# Minibinder design review: flavodoxin from Actinobaculum suis

Target flavodoxin: MDQIRAALVYFSRGGMSMWFTGTAVRQPGNTERLMQLVKDELERGGACATLDTYRILPADPYPEDVDEAKTRNFAEQDDHAMPEIAEPVPSLADYDVIVLGFPVWGDSVPRIISSYLSQASVGESLILPFVTWSLSPLCVNITGTIALVAPDATVGLPMYIRGEDVERERTLEHVHEWLESADLTS

Starting binder: RSLSQLNFEELKALVRKAYEEDPEKFGKFFTPEQIEEMFADDEAFNDILGEMFNRKPLELAAFLAEHL

The predicted pose of the binder on its target:
């Protein structure tokens, strides 16, 4: 196996989230919790010679209240916004694999993801999305959304985990199987 | 109407409708035992449905969308 250079890139809001039976406050948020499981498995498997972790931080943090966050997301989607990133976006041009984590908000990829990737100089990398979802079946075009801002990349099969399931033992099996299918763990 | 706009009670109704309208295809996702459990108990509904979405999100979403 050649020397795989991997970036683990994620955005996680935190705060109040919706569950089938109600709401819960999660700190850290569900996507960050899932990111840690993905990171641990990538490190355990040893397939990557380099694994650099990057957190996407909006310059204007999203509200902790879920209804306010939804309202802002709807406006950002409608406006095709490119929300500002708090710090300069690193170049991702030299990575073979970008493992990219974010929550799905309704039928959408958060605009902060498009903003970050548009500035990251993504090359011919494999992008492996892992996503959290909360209430409803997914109708989001993850591949198409990423391809608009990273047209030279190949988008692999996303992993979907319901936020309230992140800490279930079965989730570790899902993470392992997903990364194994991409030859990133054993 | 989008699947993402459904609340929990609406989602339960949709899932039951999908079973009633196409039980053969529904059975490709859920065993008879799971079907009995999920329609008898909200906690079982939540667990069984959530796990199937984690495993086959696009396939299950497409199937349910046919029944909106």
């Amino acid at each position: 196996m050649d020397q795989i250079r991997a970036a683990l890139v994620y955005f996680s809001r935190g705060g109040m989230s919706m569950w089938f039976t109600g709401t819960a406050v999660r700190q850290p948020g569900n996507t960050e919790r899932l990111m840690q499981l993905v990171k641990d498995e990538l490190e355990r498997g040893g397939a990557c010679a380099t694994l650099d972790t990057y957190r996407i931080l909006p310059a204007d943090p999203y509200p902790e209240d879920v209804d306010e966050a939804k309202t802002r997301n709807f406006a950002e989607q409608d406006d095709h916004a490119m929300p500002e990133i708090a710090e300069p976006v690193p170049s991702l041009a030299d990575y073979d694999v970008i493992v990219l984590g974010f929550p799905v908000w309704g039928d959408s990829v958060p605009r902060i993801i498009s903003s970050y990737l548009s500035q990251a100089s993504v090359g011919e990398s494999l992008i492996l999305p892992f996503v959290t979802w909360s209430l409803s079946p997914l109708c989001v075009n993850i591949t198409g959304t990423i391809a608009l801002v990273a047209p030279d990349a190949t988008v692999g099969l996303p992993m979907y985990i319901r936020g309230e399931d992140v800490e279930r033992e079965r989730t570790l099996e899902h993470v392992h199987e997903w990364l194994e299918s991409a030859d990133l763990t054993s | 109407r989008s699947l993402s706009q459904l609340n929990f009670e609406e989602l339960k109704a949709l899932v039951r409708k999908a079973y009633e309208e196409d039980p053969e295809k529904f059975g490709k996702f859920f065993t008879p035992e799971q079907i009995e459990e999920m329609f008898a108990d909200d906690e079982a509904f939540n667990d069984i449905l959530g796990e199937m979405f984690n495993r086959k999100p696009l396939e299950l979403a497409a199937f349910l969308a046919e029944h909106l």

All structures and binding outcomes here were computed, not measured.

## Round 1

Predicted binding after L49R + A61S was better than that of the starting design, making this the baseline. In binder helix 4, Leu49 had rested against target Phe20; Arg49 instead hydrogen-bonded to the backbone of target Leu135, despite the like charge of target Arg162 nearby. Ser61's hydroxyl, in helix 5, turned a faint contact with target Leu138 into a backbone hydrogen bond. These bonds may have outweighed the losses, which included binder Leu11's packing on target Phe20 and binder Glu51's bond to target His174.

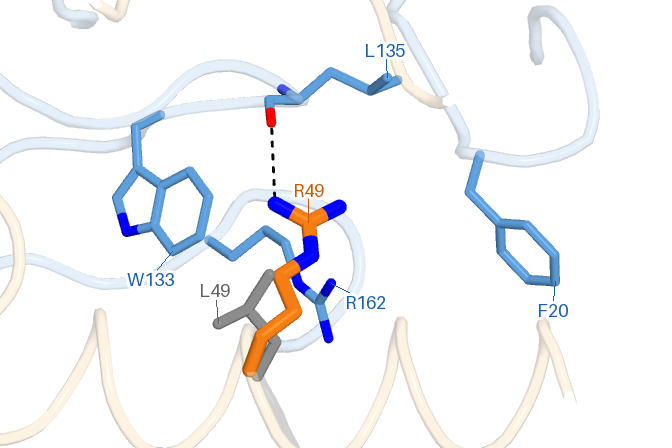
L49R (old side chain gray, new orange) with target Phe20, Trp133, Leu135 and Arg162 (blue). These views use one predicted model apiece and draw its polar contacts as dashes; the discussion ignores those that don't recur across predictions.

## Round 2

Per the model, S4W + N54Q + P57L probably lowered affinity sharply, and no reliable complex emerged. Binder Ser4, in the N-terminal loop, had hydrogen-bonded to target Asp107 and Ser136, and Pro57 had lain against target Tyr160. Binder Asn54 had bonded to target Trp133, Asp165 and the Arg162 backbone, a network that glutamine's extra length may not fit.

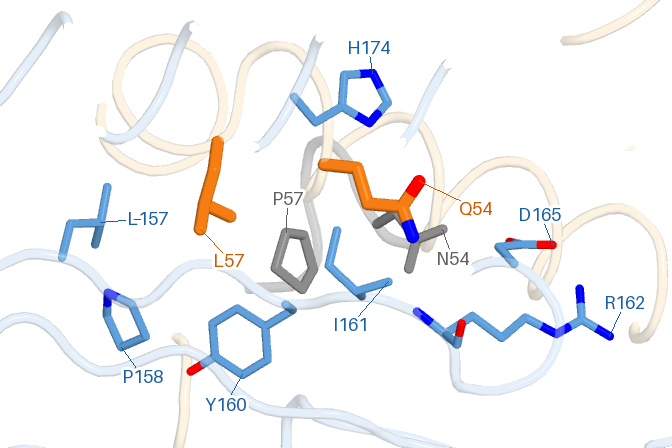
N54Q + P57L with target Tyr160, Ile161, Arg162 and Asp165.

## Round 3

Against the baseline, L3F + R49M + G50Q was predicted to be far worse, with no dependable pose. Binder Leu3 had packed against target Pro137 and Cys139, and methionine could not reproduce Arg49's hydrogen bond. Binder Gly50 lay close to target Trp133, Arg162 and Asp165, where glutamine may have lacked room.

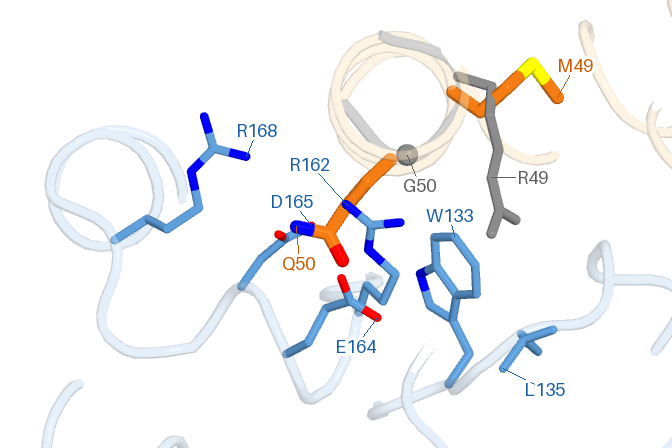
G50Q + R49M, overlaid on the baseline pose, with target Trp133, Leu135, Arg162 and Asp165.

## Round 4

L3N + S4T + E43R amounted to a large predicted setback. On the binder, polar Asn3 gave up leucine's packing and only grazed target Asp107, Thr4 lost serine's hydrogen bonds, and Arg43 made no lasting contact. Binder Ser2 and Arg49 also lost hydrogen bonds. New contacts, including a salt bridge from binder Asp47 to target Arg162, apparently did not compensate.

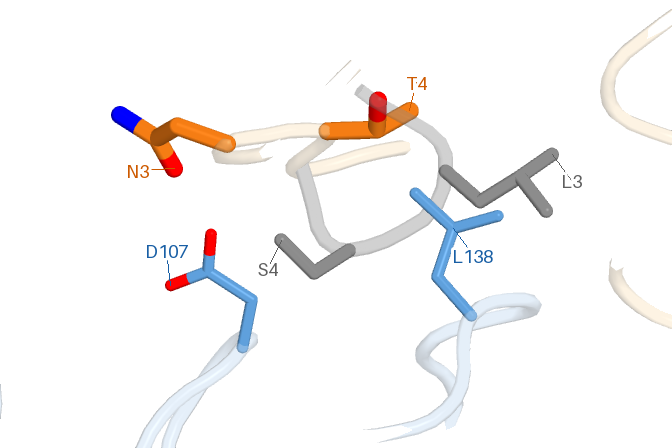
L3N + S4T, with the old binder overlaid on the new pose, beside target Asp107 and Leu138.

## Round 5

Following R49M + F53L + K56F, predicted affinity increased, and this became the baseline. Binder Met49 only brushed target Phe20, but removed a positive charge near target Arg162. Binder Leu53 kept phenylalanine's packing against target Trp133 and Pro137, while position 56 remained off the interface.

Elsewhere, binder Phe8 gained target Thr21, and Leu11 and Glu51 recovered the contacts lost in round 1, although Ser2 and Ser4 lost their bonds to target Asp107. Better hydrophobic packing may explain the gain, but no single change could be credited.

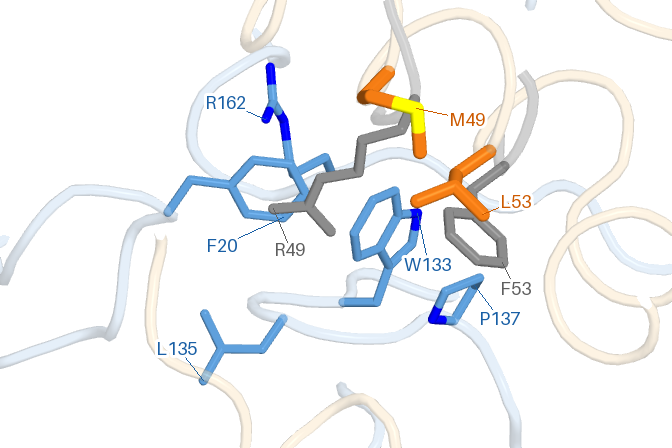
F53L + R49M with target Phe20, Trp133, Pro137 and Arg162.

## Round 6

Modelled binding after L3I + L11V was far worse than the baseline's. Binder Ile3 packed against target Ser136, which leucine had only skimmed, but Val11, in helix 1, lost target Phe20. Valine was plausibly too short to reach the ring.

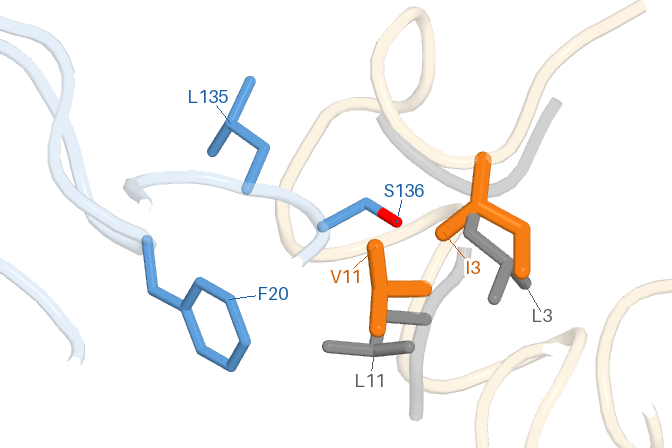
L3I + L11V with target Phe20, Leu135 and Ser136.

## Round 7

The model suggested that D47I + G50T + L53F greatly reduced affinity, and it could not place the binder confidently. Isoleucine could not keep binder Asp47's salt bridge to target Arg168, and threonine added a branched side chain at position 50. Phe53 had been tolerated earlier, making it a less likely cause.

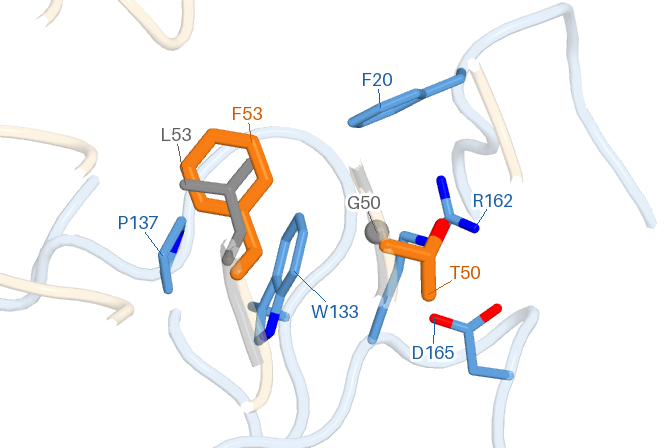
G50T + L53F, overlaid on the baseline pose, with target Trp133, Pro137, Arg162 and Asp165.

## Round 8

Compared with the baseline, S4A + F8H + G50S came out far worse in prediction, without a trustworthy pose. Binder Ser4 had only faint contacts by then. The likelier causes were polar histidine replacing binder Phe8 against target Phe20 and Thr21, or even a small serine crowding position 50.

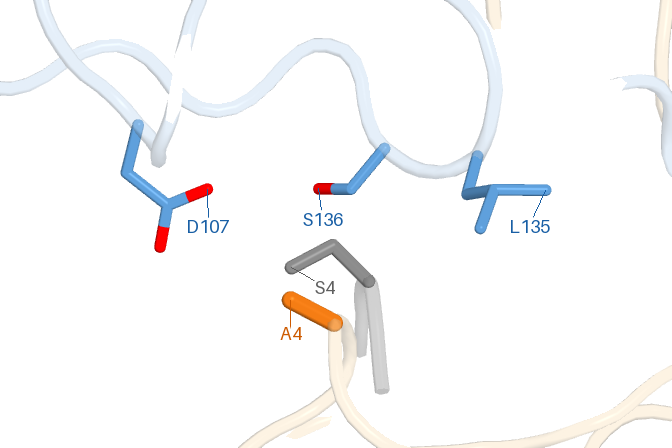
S4A, overlaid on the baseline pose, with target Asp107, Leu135 and Ser136.

## Round 9

The computed verdict on G50M + E51S was a major setback, with no settled pose. Binder Glu51 had formed a salt bridge with target Arg170 and a hydrogen bond with His174. Short, neutral serine was unlikely to replace these, and methionine again added bulk where glycine had none.

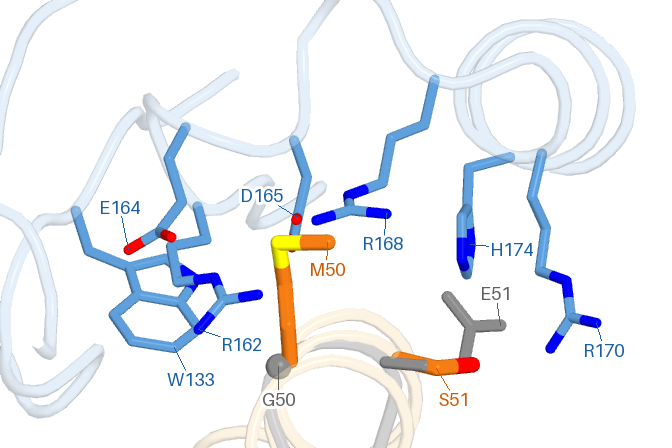
G50M + E51S, overlaid on the baseline pose, with target Trp133, Arg162, Arg170 and His174.

## Round 10

With S4A + E51N + N54G, expected affinity decreased steeply, and the binder's placement was uncertain. Asparagine removed the charge that paired binder position 51 with target Arg170. Gly54 had no amide to bond with target Trp133 and Asp165, and may also have loosened helix 4.

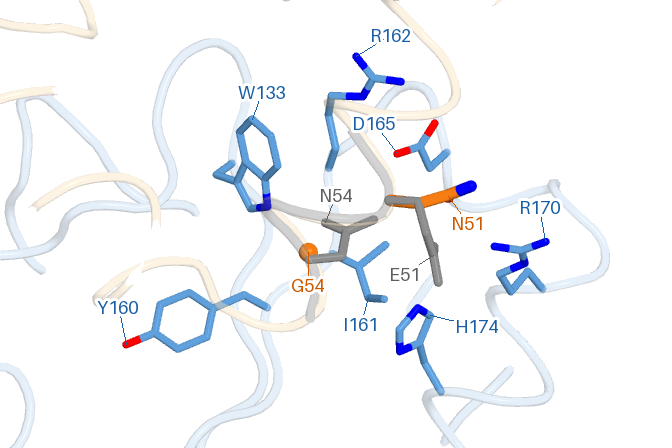
N54G + E51N, overlaid on the baseline pose, with target Trp133, Asp165, Arg170 and His174.

## Round 11

Binding after N46L + D47N + P57I was predicted to be far below the baseline's, and no credible pose was found. Binder Asn46 had packed against target Phe20 and hydrogen-bonded to Arg162 and Glu164, which leucine's side chain cannot do. Asn47 lacked the charge for target Arg168, and Ile57 replaced the proline ring that had met target Pro137 and Tyr160.

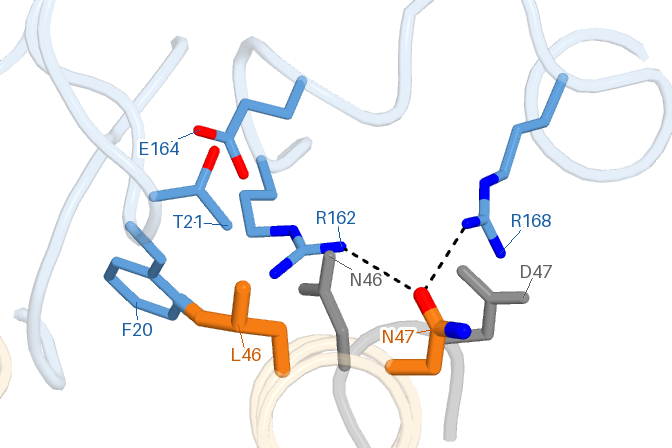
N46L + D47N with target Phe20, Arg162, Glu164 and Arg168.

## Round 12

According to the model, N54S + P57L + S61R probably cut affinity severely, leaving the pose unresolved. Serine was perhaps too short for binder Asn54's network. In helix 5, Leu57 replaced the compact proline, and Arg61 put a long, charged side chain where serine had lightly touched target Ser136, Pro137 and Leu138.

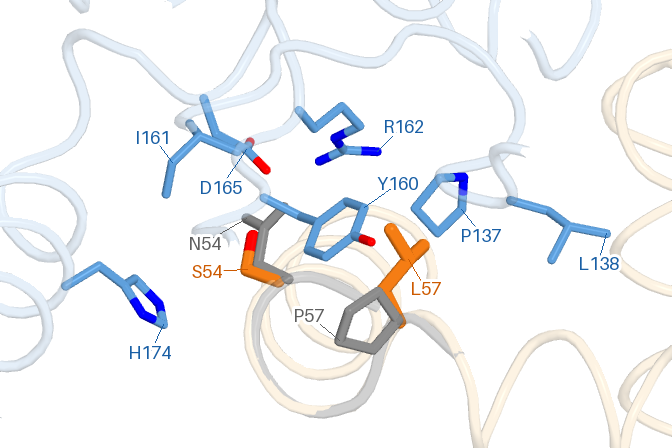
N54S + P57L, overlaid on the baseline pose, with target Pro137, Tyr160, Arg162 and Asp165.

## Round 13

Relative to the baseline, D47Y + P57L + S61M was computed to be far worse, with no convincing complex. Tyrosine removed the binder's charge partner for target Arg168, while Leu57 and Met61 added bulk near target Pro137. Extra hydrophobic surface apparently could not make up for the native side chains' fit and charge.

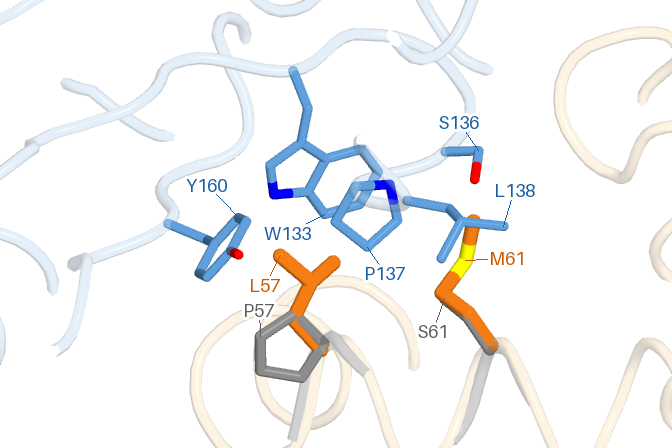
P57L + S61M, overlaid on the baseline pose, with target Pro137, Leu138 and Tyr160.

## Round 14

In sum, S2D + G50E was a large modelled setback, with no firm pose. Binder Ser2 had lain near target Asp107, and Gly50 near target Asp165. Both changes thus put acid beside acid, suggesting repulsion, though crowding at position 50 could also account for the result.

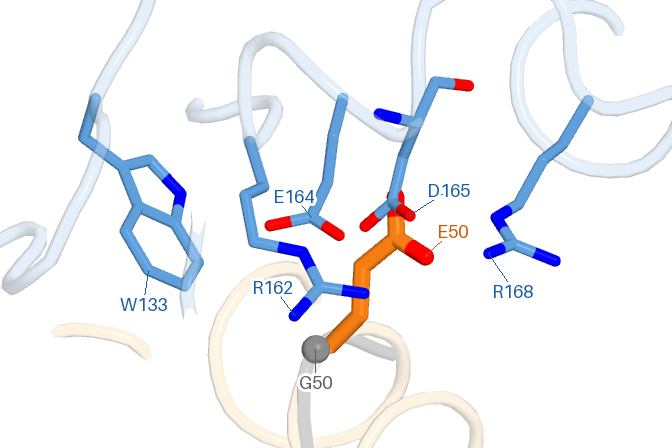
G50E, overlaid on the baseline pose, with target Trp133, Arg162, Glu164 and Asp165.

## Round 15

After F8I + L53K, predicted affinity fell far below the baseline's, and the complex was not modelled reliably. Binder Ile8 lacked the aromatic ring that had met target Phe20 and Thr21. Lys53 brought a charge to the hydrophobic patch of target Trp133 and Pro137, where burying it would likely be costly.

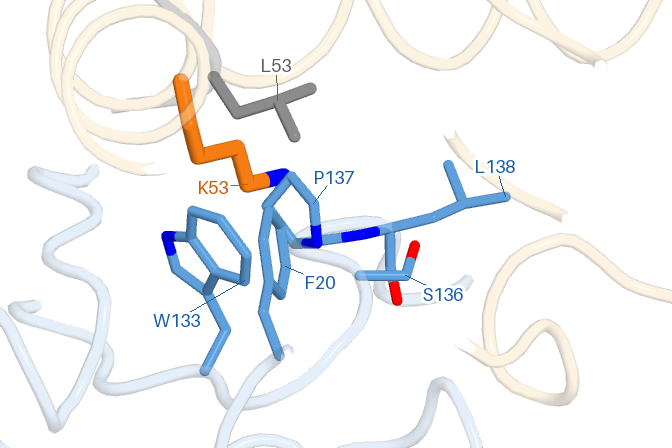
L53K, overlaid on the baseline pose, with target Phe20, Trp133 and Pro137.

## Round 16

Predicted binding after S2R + V15A + D41S was better than the baseline's, and these changes were carried forward. Binder Arg2 formed a salt bridge with target Asp107, which serine had only grazed. Binder Ser4 regained its hydrogen bond to that aspartate, and Met49 settled against target Phe20. Positions 15 and 41 had no stable target contact before or after, so the salt bridge was a plausible, though not isolated, cause.

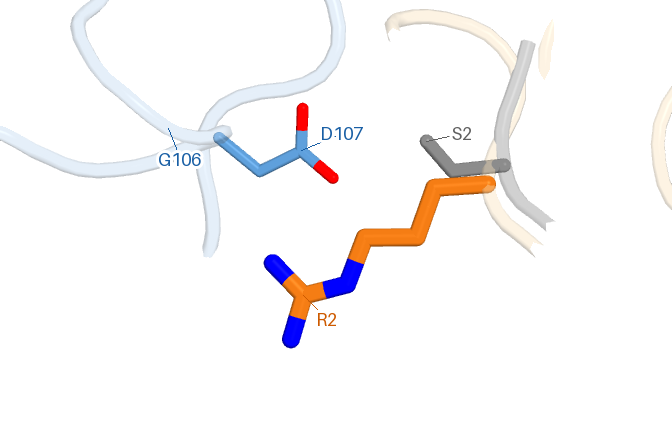
S2R with target Gly106 and Asp107.

## Round 17

Per the model, K25R + G27R + P32D probably left affinity about the same, and the baseline stood. These positions, in binder helices 2 and 3, stayed off the interface with either set of side chains.

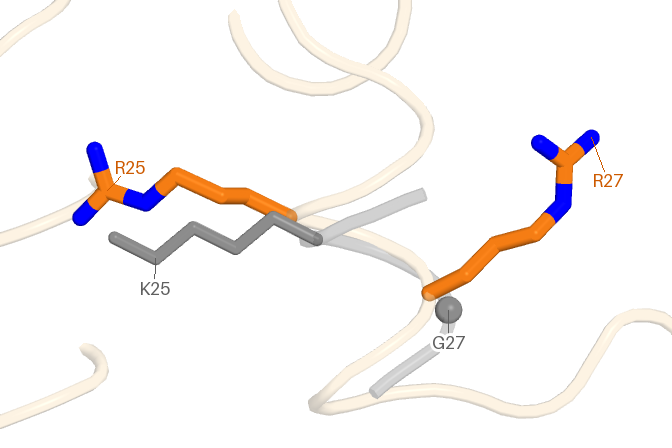
K25R + G27R, with no target residue near enough to draw.

## Final design and what the target wants

The best design came from round 16 and carried S2R + V15A + D41S + L49M + F53L + K56F + A61S. It was predicted to bind far better than the start, with a confidently modelled interface.

Final binder: RRLSQLNFEELKALARKAYEEDPEKFGKFFTPEQIEEMFASDEAFNDIMGEMLNRFPLELSAFLAEHL

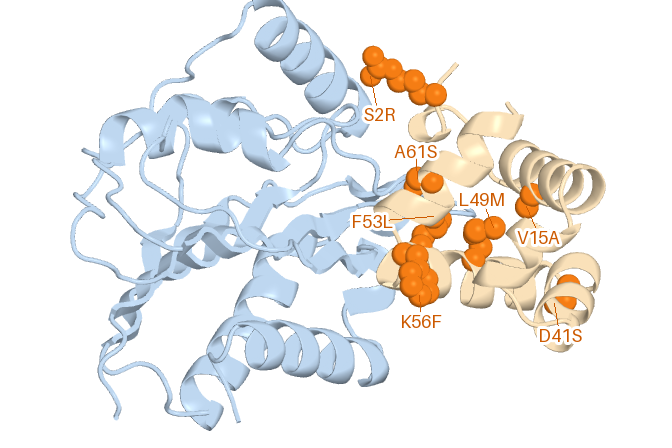
The final complex, with the target pale blue, the binder pale orange and side chains differing from the start as orange spheres.

Because changes always came in groups, preferences at single positions remain inferences. The predictions favored a polar core on binder helix 4: Asn46 bonding to target Arg162, Asn54 bridging target Trp133, Arg162 and Asp165, and acids at 47 and 51 facing target Arg168 and Arg170. Every variant that replaced one of these, or Gly50, fared far worse.

Around that core, they favored hydrophobic cover. Binder Phe8, Leu11 and Met49 met target Phe20, although arginine was also tolerated at 49. Leucine or phenylalanine at 53 suited target Trp133 and Pro137, Pro57 suited target Pro137 and Tyr160, and binder Arg55 rested against target His174. At the N-terminus, Arg2 and Ser4 complemented target Asp107.

The predictions argued against any side chain at binder position 50, neutralizing 47 or 51, an acid at 2, a charge at 53, smaller residues at 8 or 11, and replacing Pro57.